# Editing a helical minibinder against a fructose-specific IIB component

The target is the fructose-specific phosphotransferase enzyme IIB component from Collinsella, or possibly one domain of it.

Target sequence: MAQPKILLTRIDDRFIYGQDVELWNEAVGSNLVLIVNDEIAADSRKWAPMRVAAPEGVWTRFFSVQRTIDIIHTATPRQWILIMVASPADALALVKGGVPITKISIGHMQAGEGKRPITPAVAVSEADVAALKELQELGIELEIRYLPSSDSDPIQLVIQERPQ

The binder is a helical miniprotein of 83 residues.

Starting sequence: DPELRERLEVAYDHLAFMVNVYAHGGDRFSLLDLYEVYRYVKALAARAPKAVREEFERRMEETLREKLGLSPAQVERKAKAAQ

Predicted complex (target, then binder):
């Protein structure tokens, strides 16, 4: 049975407010952007500002994590999908739910109390690290990359245990 | 025009995808999304030769009827009422 093409999954808690989704959509060639977040999916007032400015025939849709799990396999290989989530936990939930994600790019994770800064754009909690380690153990390719033109930072900065 | 036909196939698959989403949940916004894609496929098909246009119009009508029990006119009325 043919499966949908999930070209990339990004972790970016700004979603399109960081204005890099358009660049990523163009770079990966997606024709469907799934904003996967339970709070956003439940609040349609947030949707209009988050629509991607995109060529004719490219769509942005707002789904809960569970709805994504429930319907993703009805998509076809003609649907070239970029998934946006706000957290490693949500990416992990999608993978465990059977969404065929193969690569995750970390773009932005907001700094805050209880978080260790990794790059200017990425800070992680212990829960974030645990989820990312689990994703790696499941065979998911992980990178830290701010823009499509940026060099990636090593994921080891996040998940490597204390150096010797 | 093979390029136009491929664009129609992609757009039709998006329509079928949104039909499945609406059939599973039936909420107002999945209906509006479905109608948006329907209109796009119809407008794109209008650029095609008559035989291709009629093929895609039949395929869209069949999908709506088989999955939802609705005609295109019924989908339009429901979507306008939901706006």
């Amino acid at each position: 049975m043919a499966q949908p093409k999930i070209l990339l999954t990004r972790i970016d808690d700004r979603f399109i407010y960081g204005q890099d989704v358009e660049l990523w959509n163009e770079a990966v060639g997606s024709n469907l952007v799934l904003i996967v977040n339970d709070e956003i999916a439940a609040d349609s007032r947030k949707w209009a500002p988050m629509r991607v400015a995109a060529p004719e025939g490219v769509w942005t849709r707002f789904f809960s994590v569970q709805r994504t799990i429930d319907i993703i396999h009805t998509a076809t290989p003609r649907q070239w999908i970029l998934i946006m989530v706000a957290s490693p936990a949500d990416a992990l939930a999608l993978v465990k739910g059977g969404v065929p994600i193969t690569k995750i790019s970390i773009g932005h994770m907001q700094a805050g109390e209880g978080k260790r800064p990794i790059t200017p754009a990425v800070a992680v909690s212990e829960a974030d690290v645990a989820a990312l380690k689990e994703l790696q153990e499941l065979g998911i390719e992980l990178e830290i990359r701010y823009l499509p033109s940026s060099d990636s930072d090593p994921i080891q900065l996040v998940i490597q245990e204390r150096p010797q | 025009d093979p390029e136009l036909r491929e664009r129609l196939e992609v757009a039709y698959d998006h329509l079928a995808f949104m039909v499945n989403v609406y059939a599973h949940g039936g909420d107002r916004f999945s209906l509006l999304d479905l109608y948006e894609v329907y209109r796009y496929v119809k407008a794109l098909a209008a650029r095609a030769p008559k035989a291709v246009r009629e093929e895609f119009e039949r395929r869209m009508e069949e999908t709506l009827r088989e999955k939802l029990g609705l005609s295109p006119a019924q989908v339009e009325r429901k979507a306008k009422a939901a706006q």

The site spans strand residues Leu32, Trp59, Arg61 and Phe63 of the target, flanked by helices carrying Trp47, Arg67 and Ile71 and loops carrying Glu56 and Arg78. The binder meets it with its first two helices and the loop between them. All structures and binding effects here come from computation, not experiment.

Each candidate is compared with the parent sequence, the best design up to that point. Edits always refer to the binder.

## 1. p.Lys78Leu

The first candidate, p.Lys78Leu, is predicted to bind better than the starting design. Position 78 lies in helix 4, where neither side chain touches the target steadily. Elsewhere, the backbone of binder Gly25 gains a hydrogen bond to target Arg67. Leucine may stabilize the binder's fold, but the contacts offer no direct explanation. This becomes the parent sequence.

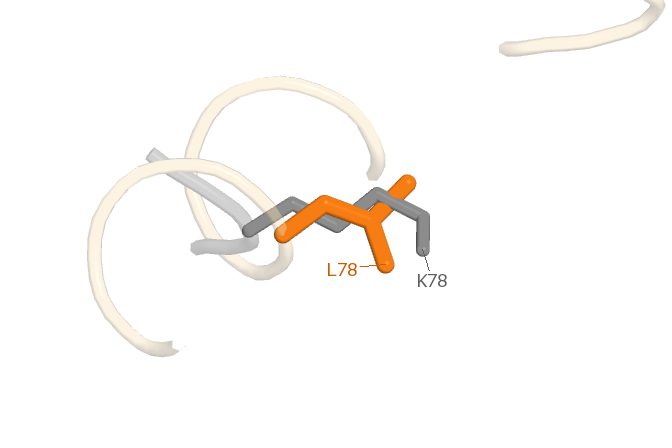
At p.Lys78Leu no target residue is near enough to draw; close-ups show old side chains in gray, new ones in orange and target residues in blue. Throughout, dashed lines are the polar contacts of just the one model drawn; the text follows the consensus of the predictions, so the two can differ.

## 2. p.Arg7Leu

The edit p.Arg7Leu is predicted to diminish binding sharply. In helix 1, Arg7 forms a salt bridge with target Glu56, whereas leucine finds no steady partner. Binder Tyr40 also loses touch with Glu56, although binder Glu9 gains a salt bridge to target Arg78. A greasy, uncharged residue may be ill-suited to this acidic edge. Arg7 stays.

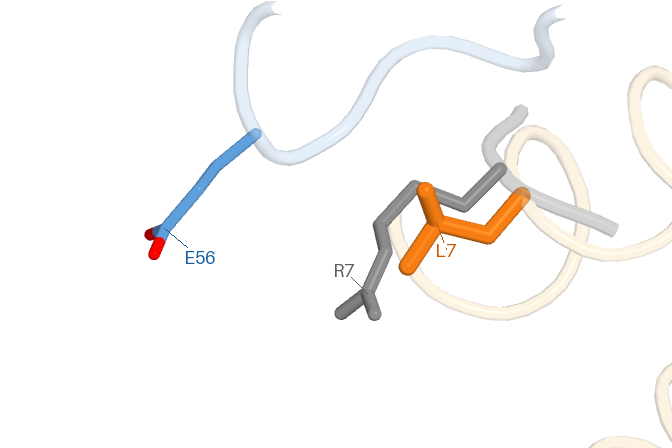
The edit p.Arg7Leu beside target Glu56.

## 3. p.Phe17Tyr, p.Asn20Gln and p.Val37Glu

Together, p.Phe17Tyr, p.Asn20Gln and p.Val37Glu are far inferior by the score, and the complex cannot be modelled confidently. In the parent sequence, helix 1 sets Phe17 among target Leu32, Phe63, Ile71, Ala75 and Gln79, and Asn20 against target Thr74. Val37, in helix 2, rests on target Trp59. Adding a hydroxyl and a charge to largely nonpolar contacts could be costly, but no single edit can be blamed. All are dropped.

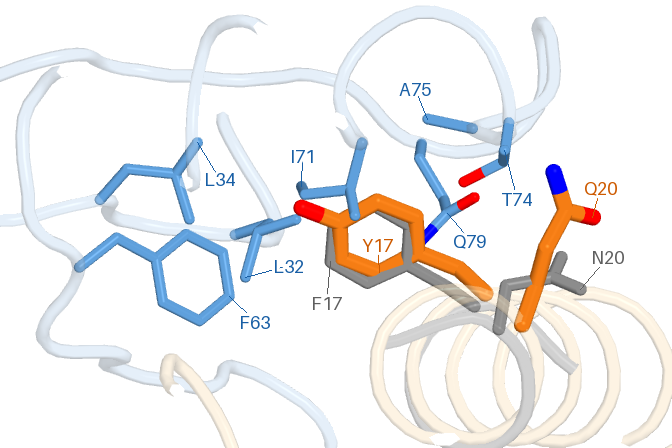
The edits p.Phe17Tyr and p.Asn20Gln, laid onto the earlier pose, near target Leu32, Phe63, Ile71 and Thr74.

## 4. p.His14Asp

With p.His14Asp, the binder is predicted to bind worse. His14, in helix 1, lies against target Leu32 and Trp59 and hydrogen-bonds to Arg61 and Gln79. Aspartate still touches Trp59 and hydrogen-bonds to it and Gln79, but loses Leu32 and Arg61. A short carboxylate probably covers this partly hydrophobic surface less well than a ring. Histidine is retained.

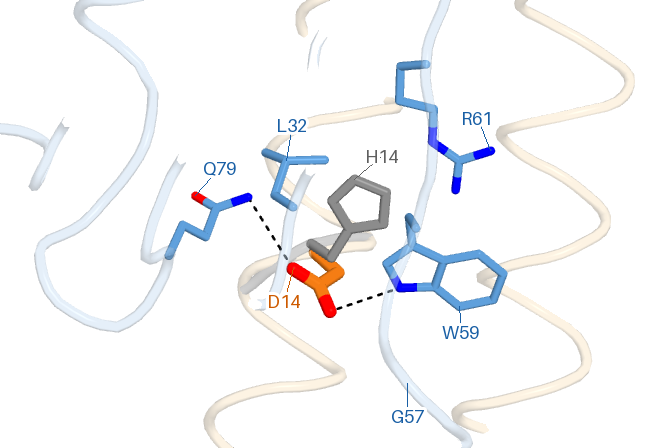
The edit p.His14Asp among target Leu32, Trp59, Arg61 and Gln79.

## 5. p.Asn20Ala

Predicted binding is essentially unchanged by p.Asn20Ala. Alanine touches target Thr74 from helix 1, as asparagine does, so the amide seems dispensable. Binder His14 loses its hydrogen bond to target Arg61 at no evident net cost. The parent sequence stands.

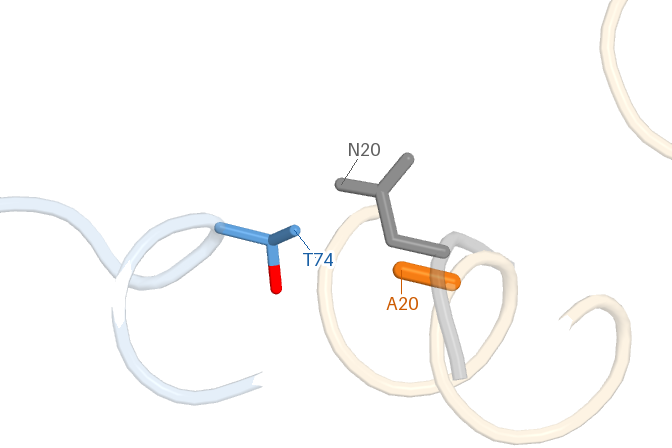
The edit p.Asn20Ala next to target Thr74.

## 6. p.His24Asp, p.Tyr40Phe and p.Arg47Gln

The combination of p.His24Asp, p.Tyr40Phe and p.Arg47Gln is predicted to bind much worse. His24, at the end of helix 1, rests on target Asp70 and Ile71. Aspartate keeps Ile71 but brings a like charge close to Asp70. In helix 2, Tyr40 contacts target Glu56, Gly57 and Trp59, while phenylalanine keeps only Trp59, and Gln47 lacks arginine's marginal contact with Glu56.

Binder Arg7 also loses its bridge to Glu56, and binder Phe17 leaves target Leu32. Repulsion and a loosened hold on the Glu56 loop may both contribute. None of the edits is kept.

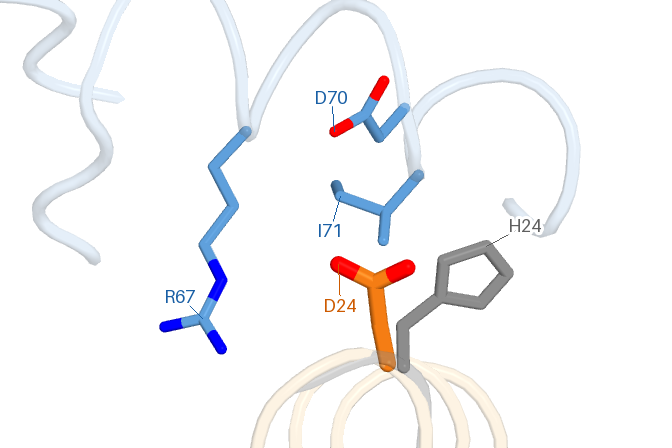
The edit p.His24Asp near target Arg67, Asp70 and Ile71.

## 7. p.Glu6Met, p.Asp33Val and p.Arg47Gly

The candidate carrying p.Glu6Met, p.Asp33Val and p.Arg47Gly is inferior by the score. Position 6, in helix 1, only grazes target Arg78 either way, and Gly47 gives up a faint contact with target Glu56. The clearest change is in helix 2, where Asp33 pairs with both target Arg51 and Arg61, while valine merely leans on Arg61.

The lost salt bridges are a plausible cause, but glycine may also weaken the helix, and several helix 1 contacts rearrange. The candidate is set aside.

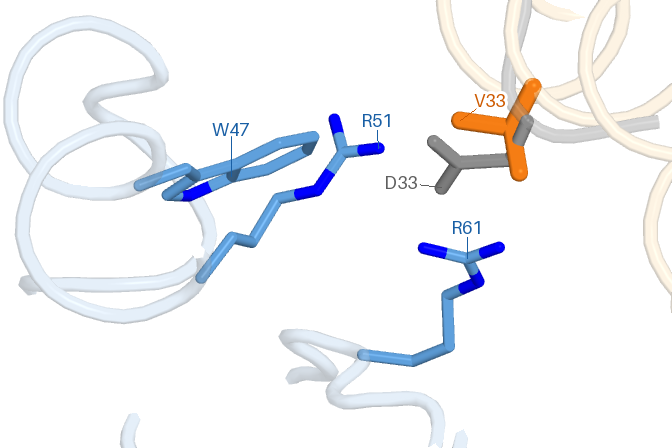
The edit p.Asp33Val with target Trp47, Arg51 and Arg61.

## 8. p.Phe17His, p.Asn20Tyr and p.Tyr40Phe

Combining p.Phe17His, p.Asn20Tyr and p.Tyr40Phe is predicted to diminish binding greatly, and leaves no reliable placement for the binder. The edits put a smaller, polar ring in the hydrophobic patch around target Phe63, add bulk by target Thr74 and remove the hydroxyl from the ring facing the Glu56 loop. Both candidates that replace Phe17 fare badly, which suggests it matters, though neither isolates it. The parent sequence is unchanged.

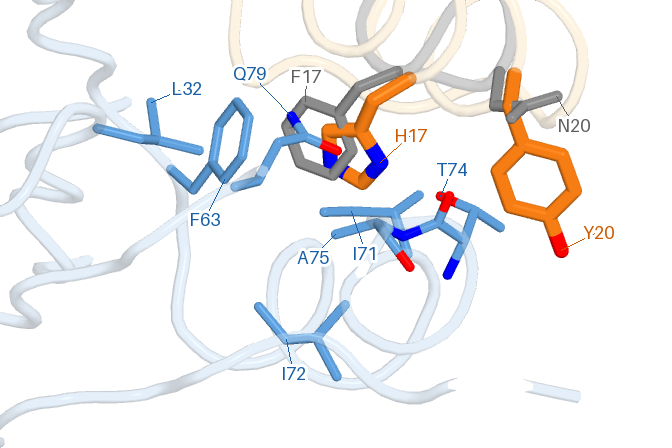
The edits p.Phe17His and p.Asn20Tyr, laid onto the earlier pose, near target Leu32, Phe63, Ile71 and Thr74.

## 9. p.Arg7Lys

The edit p.Arg7Lys is about level with the parent sequence by the score. Like leucine, lysine makes no steady target contact, so losing the salt bridge to target Glu56 cannot by itself explain candidate 2. A positive charge, or simply a long polar side chain, may be enough here. Arginine remains.

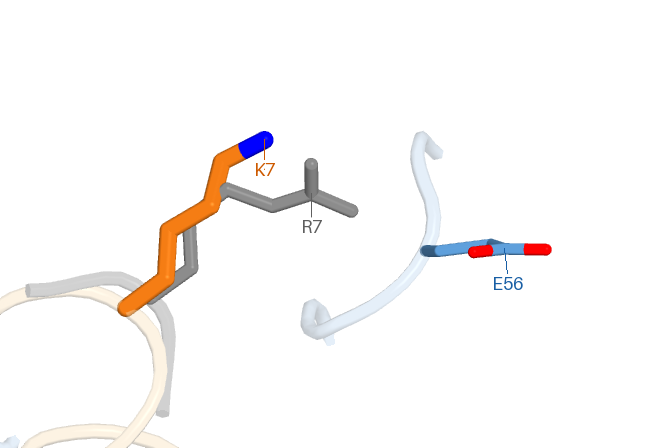
The edit p.Arg7Lys beside target Glu56.

## 10. p.Glu36Tyr

Introducing p.Glu36Tyr gives a design predicted to bind far worse. From helix 2, Glu36 lies against target Trp59 and forms a salt bridge with Arg61. Tyrosine holds neither contact, and binder Val21 loses touch with target Arg67. An aromatic ring apparently cannot stand in for the charge pair, and the edit is discarded.

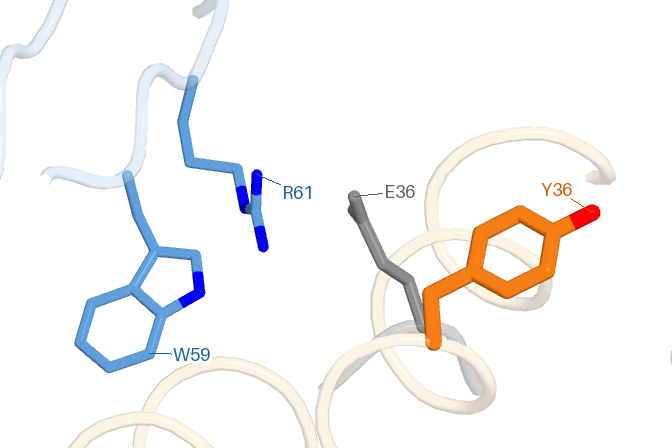
The edit p.Glu36Tyr near target Trp59 and Arg61.

## 11. p.Glu36Ile

The p.Glu36Ile candidate is far inferior by the score, with no trustworthy model of the complex. Isoleucine might seem a fair partner for target Trp59, but it cannot pair with Arg61. Two quite different uncharged replacements point to the carboxylate as the useful feature. Glu36 stays.

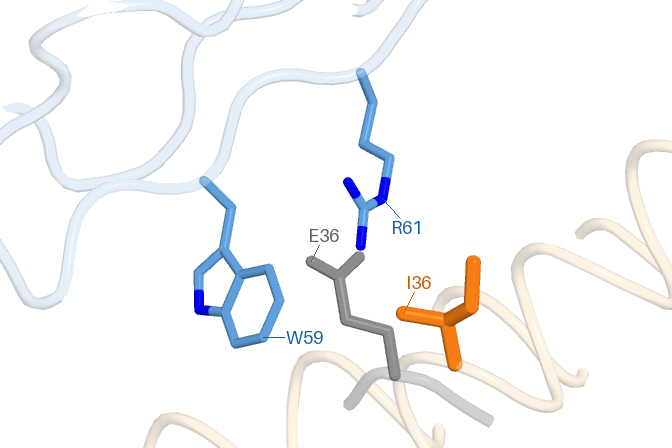
The edit p.Glu36Ile near target Trp59 and Arg61.

## 12. p.Tyr40Arg

A large drop in predicted binding follows p.Tyr40Arg. Arginine keeps tyrosine's contact with target Trp59 but loses Glu56 and Gly57. Rather than pairing with Glu56, it ends up close to target Arg61, where repulsion probably adds to the cost. New contacts from binder Glu9 and His14 do not compensate, and Tyr40 is retained.

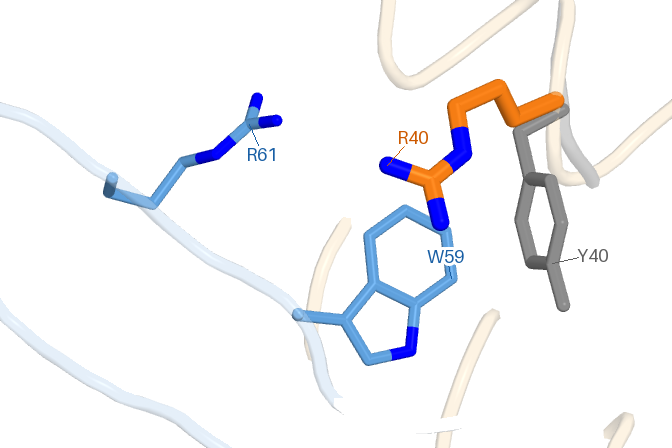
The edit p.Tyr40Arg near target Trp59 and Arg61, with the old binder laid onto the new pose.

## 13. p.Val10Ala, p.Glu36Lys and p.Arg47Ser

With p.Val10Ala, p.Glu36Lys and p.Arg47Ser, the design is predicted to bind much worse, and its position on the target is uncertain. The edits trim a helix 1 residue that rests on target Arg78, reverse the charge facing target Arg61 and shorten a side chain that brushes target Glu56. The reversal is the likeliest cause given candidates 10 and 11, though the others may contribute. Nothing is carried forward.

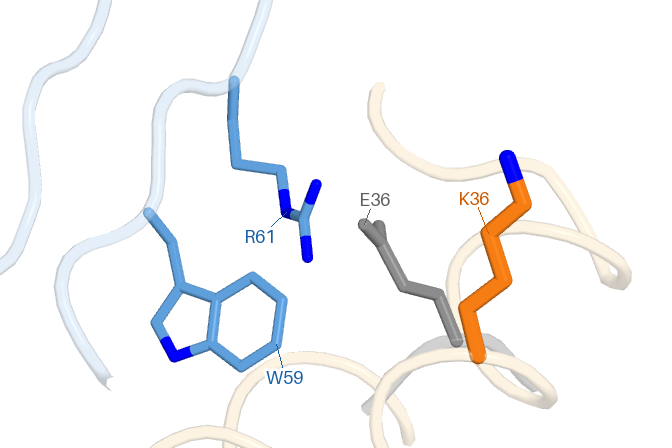
The edit p.Glu36Lys, laid onto the earlier pose, near target Trp59 and Arg61.

## 14. p.Phe29Gln

The edit p.Phe29Gln is predicted to boost binding. Early in helix 2, glutamine touches target Ser44 and Trp47 just as phenylalanine does. Binder Ser30 gains a hydrogen bond to target Arg67, while the one from the Gly25 backbone disappears. A polar side chain may suit this spot better, though the contacts leave the reason open. This is the new parent sequence.

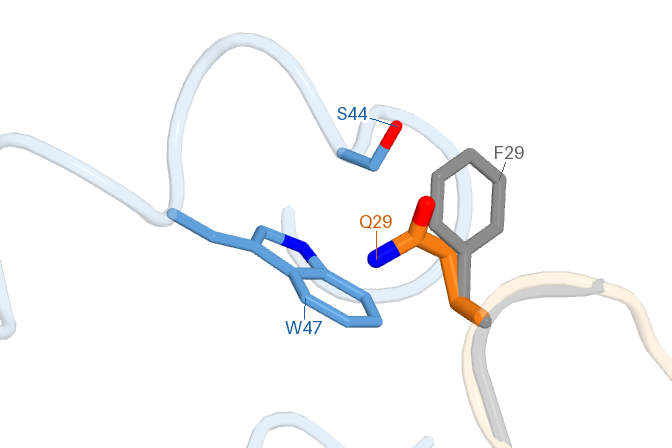
The edit p.Phe29Gln against target Ser44 and Trp47.

## 15. p.His24Gln, p.Gly25Asp and p.Gln29Glu

The trio of p.His24Gln, p.Gly25Asp and p.Gln29Glu is superior by the score. Gln24 preserves the hydrogen bond that histidine now makes to target Asp70, but no longer lies against Asp70 or Ile71. Where Gly25 scarcely reaches target Arg67 from the end of helix 1, aspartate rests on it and forms a salt bridge. Glu29 keeps both its target contacts and adds a hydrogen bond to Ser44.

Binder Asn20 gains target Ile71, while His14 and Phe17 lose target Gln79 and Val21 loses target Phe63. The new salt bridge is an attractive explanation, but it is not tested alone. All three edits enter the parent sequence.

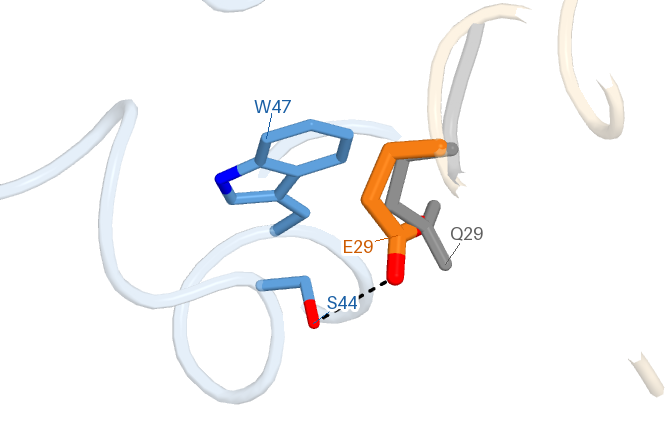
The edit p.Gln29Glu against target Ser44 and Trp47.

## 16. p.Glu29Gln

The reversion p.Glu29Gln makes little difference to predicted binding. Glutamine stays on target Trp47 but loses Ser44, hydrogen bond included. Charge at position 29 therefore seems optional, and the previous gain more likely comes from position 24, position 25 or both. Glu29 remains.

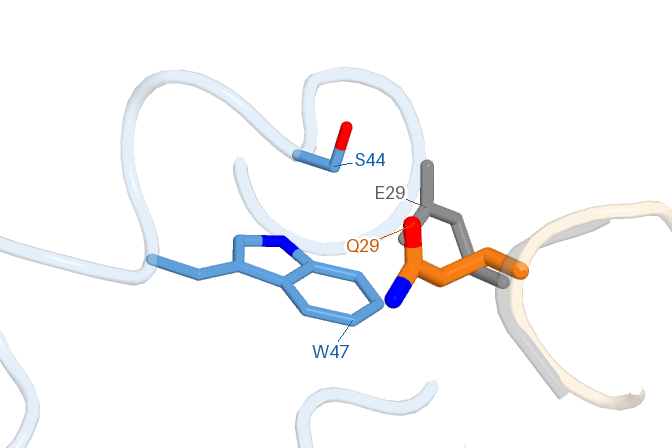
The edit p.Glu29Gln with target Ser44 and Trp47.

## 17. p.Asp13Tyr

With p.Asp13Tyr, the candidate is predicted to bind worse. Asp13, in helix 1, hydrogen-bonds to target Thr76, touches Gln79 and forms a salt bridge with Arg78. Tyrosine lies against Thr76 and Arg78 but makes neither polar bond. Binder Val10 loses target Arg78 and Asn20 loses target Ile71, although Phe17 regains target Gln79. This loop seems to prefer a compact acid to added bulk, and Asp13 is kept.

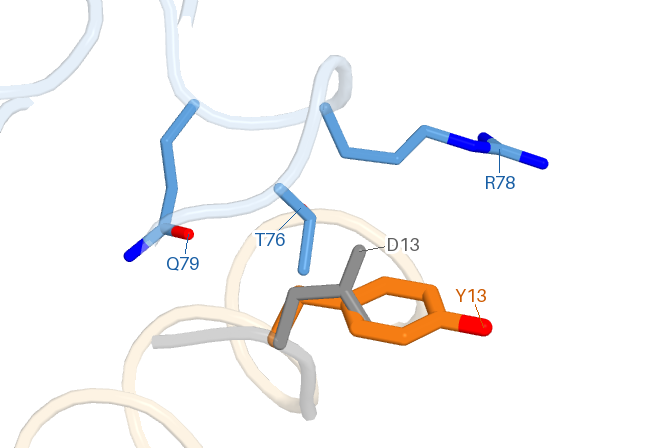
The edit p.Asp13Tyr among target Thr76, Arg78 and Gln79.

## What the target wants from a binder

The best design is candidate 15, which differs from the start by p.His24Gln, p.Gly25Asp, p.Phe29Glu and p.Lys78Leu. It is predicted to bind far better than the starting design, with a confidently modelled interface.

Final sequence: DPELRERLEVAYDHLAFMVNVYAQDGDRESLLDLYEVYRYVKALAARAPKAVREEFERRMEETLREKLGLSPAQVERLAKAAQ

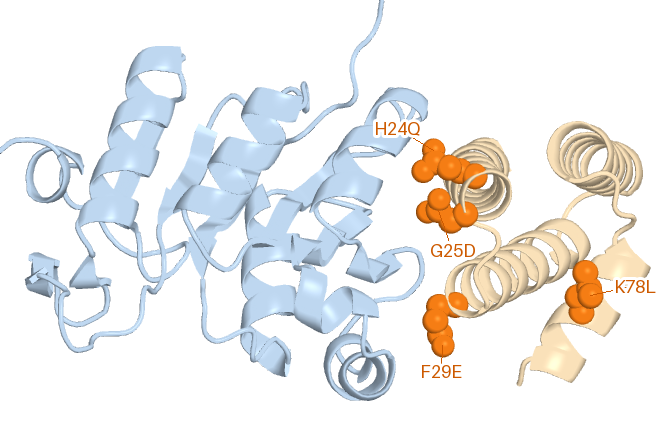
The whole final complex, with the target pale blue, the binder pale orange and side chains that differ from the start as orange spheres.

The predictions favor a hydrophobic center ringed by acids that meet the target's arginines. In the center, binder Phe17 covers target Leu32, Phe63, Ile71 and Ala75, with Val21 also on Ile71, while binder His14, Val37 and Tyr40 gather around target Trp59. Single edits support keeping the rings at 14 and 40; the case for Phe17 and Val37 rests on contacts and combined edits.

Among the binder's acids, the evidence is strongest for Glu36 opposite target Arg61, followed by Asp13 opposite Arg78. Asp33 pairs with target Arg51 and Arg61, and Asp25 and Asp27 with Arg67, though none is tested alone.

At the edges, the predictions favor arginine or lysine at binder position 7, a neutral hydrogen-bonding residue at 24, and glutamine or glutamate at 29. Position 20 tolerates alanine, and leucine is favored at 78, away from the interface. They argue against replacing the paired acids with uncharged residues, putting leucine at 7, or bringing a positive charge near target Arg61 and, more tentatively, a negative one near target Asp70.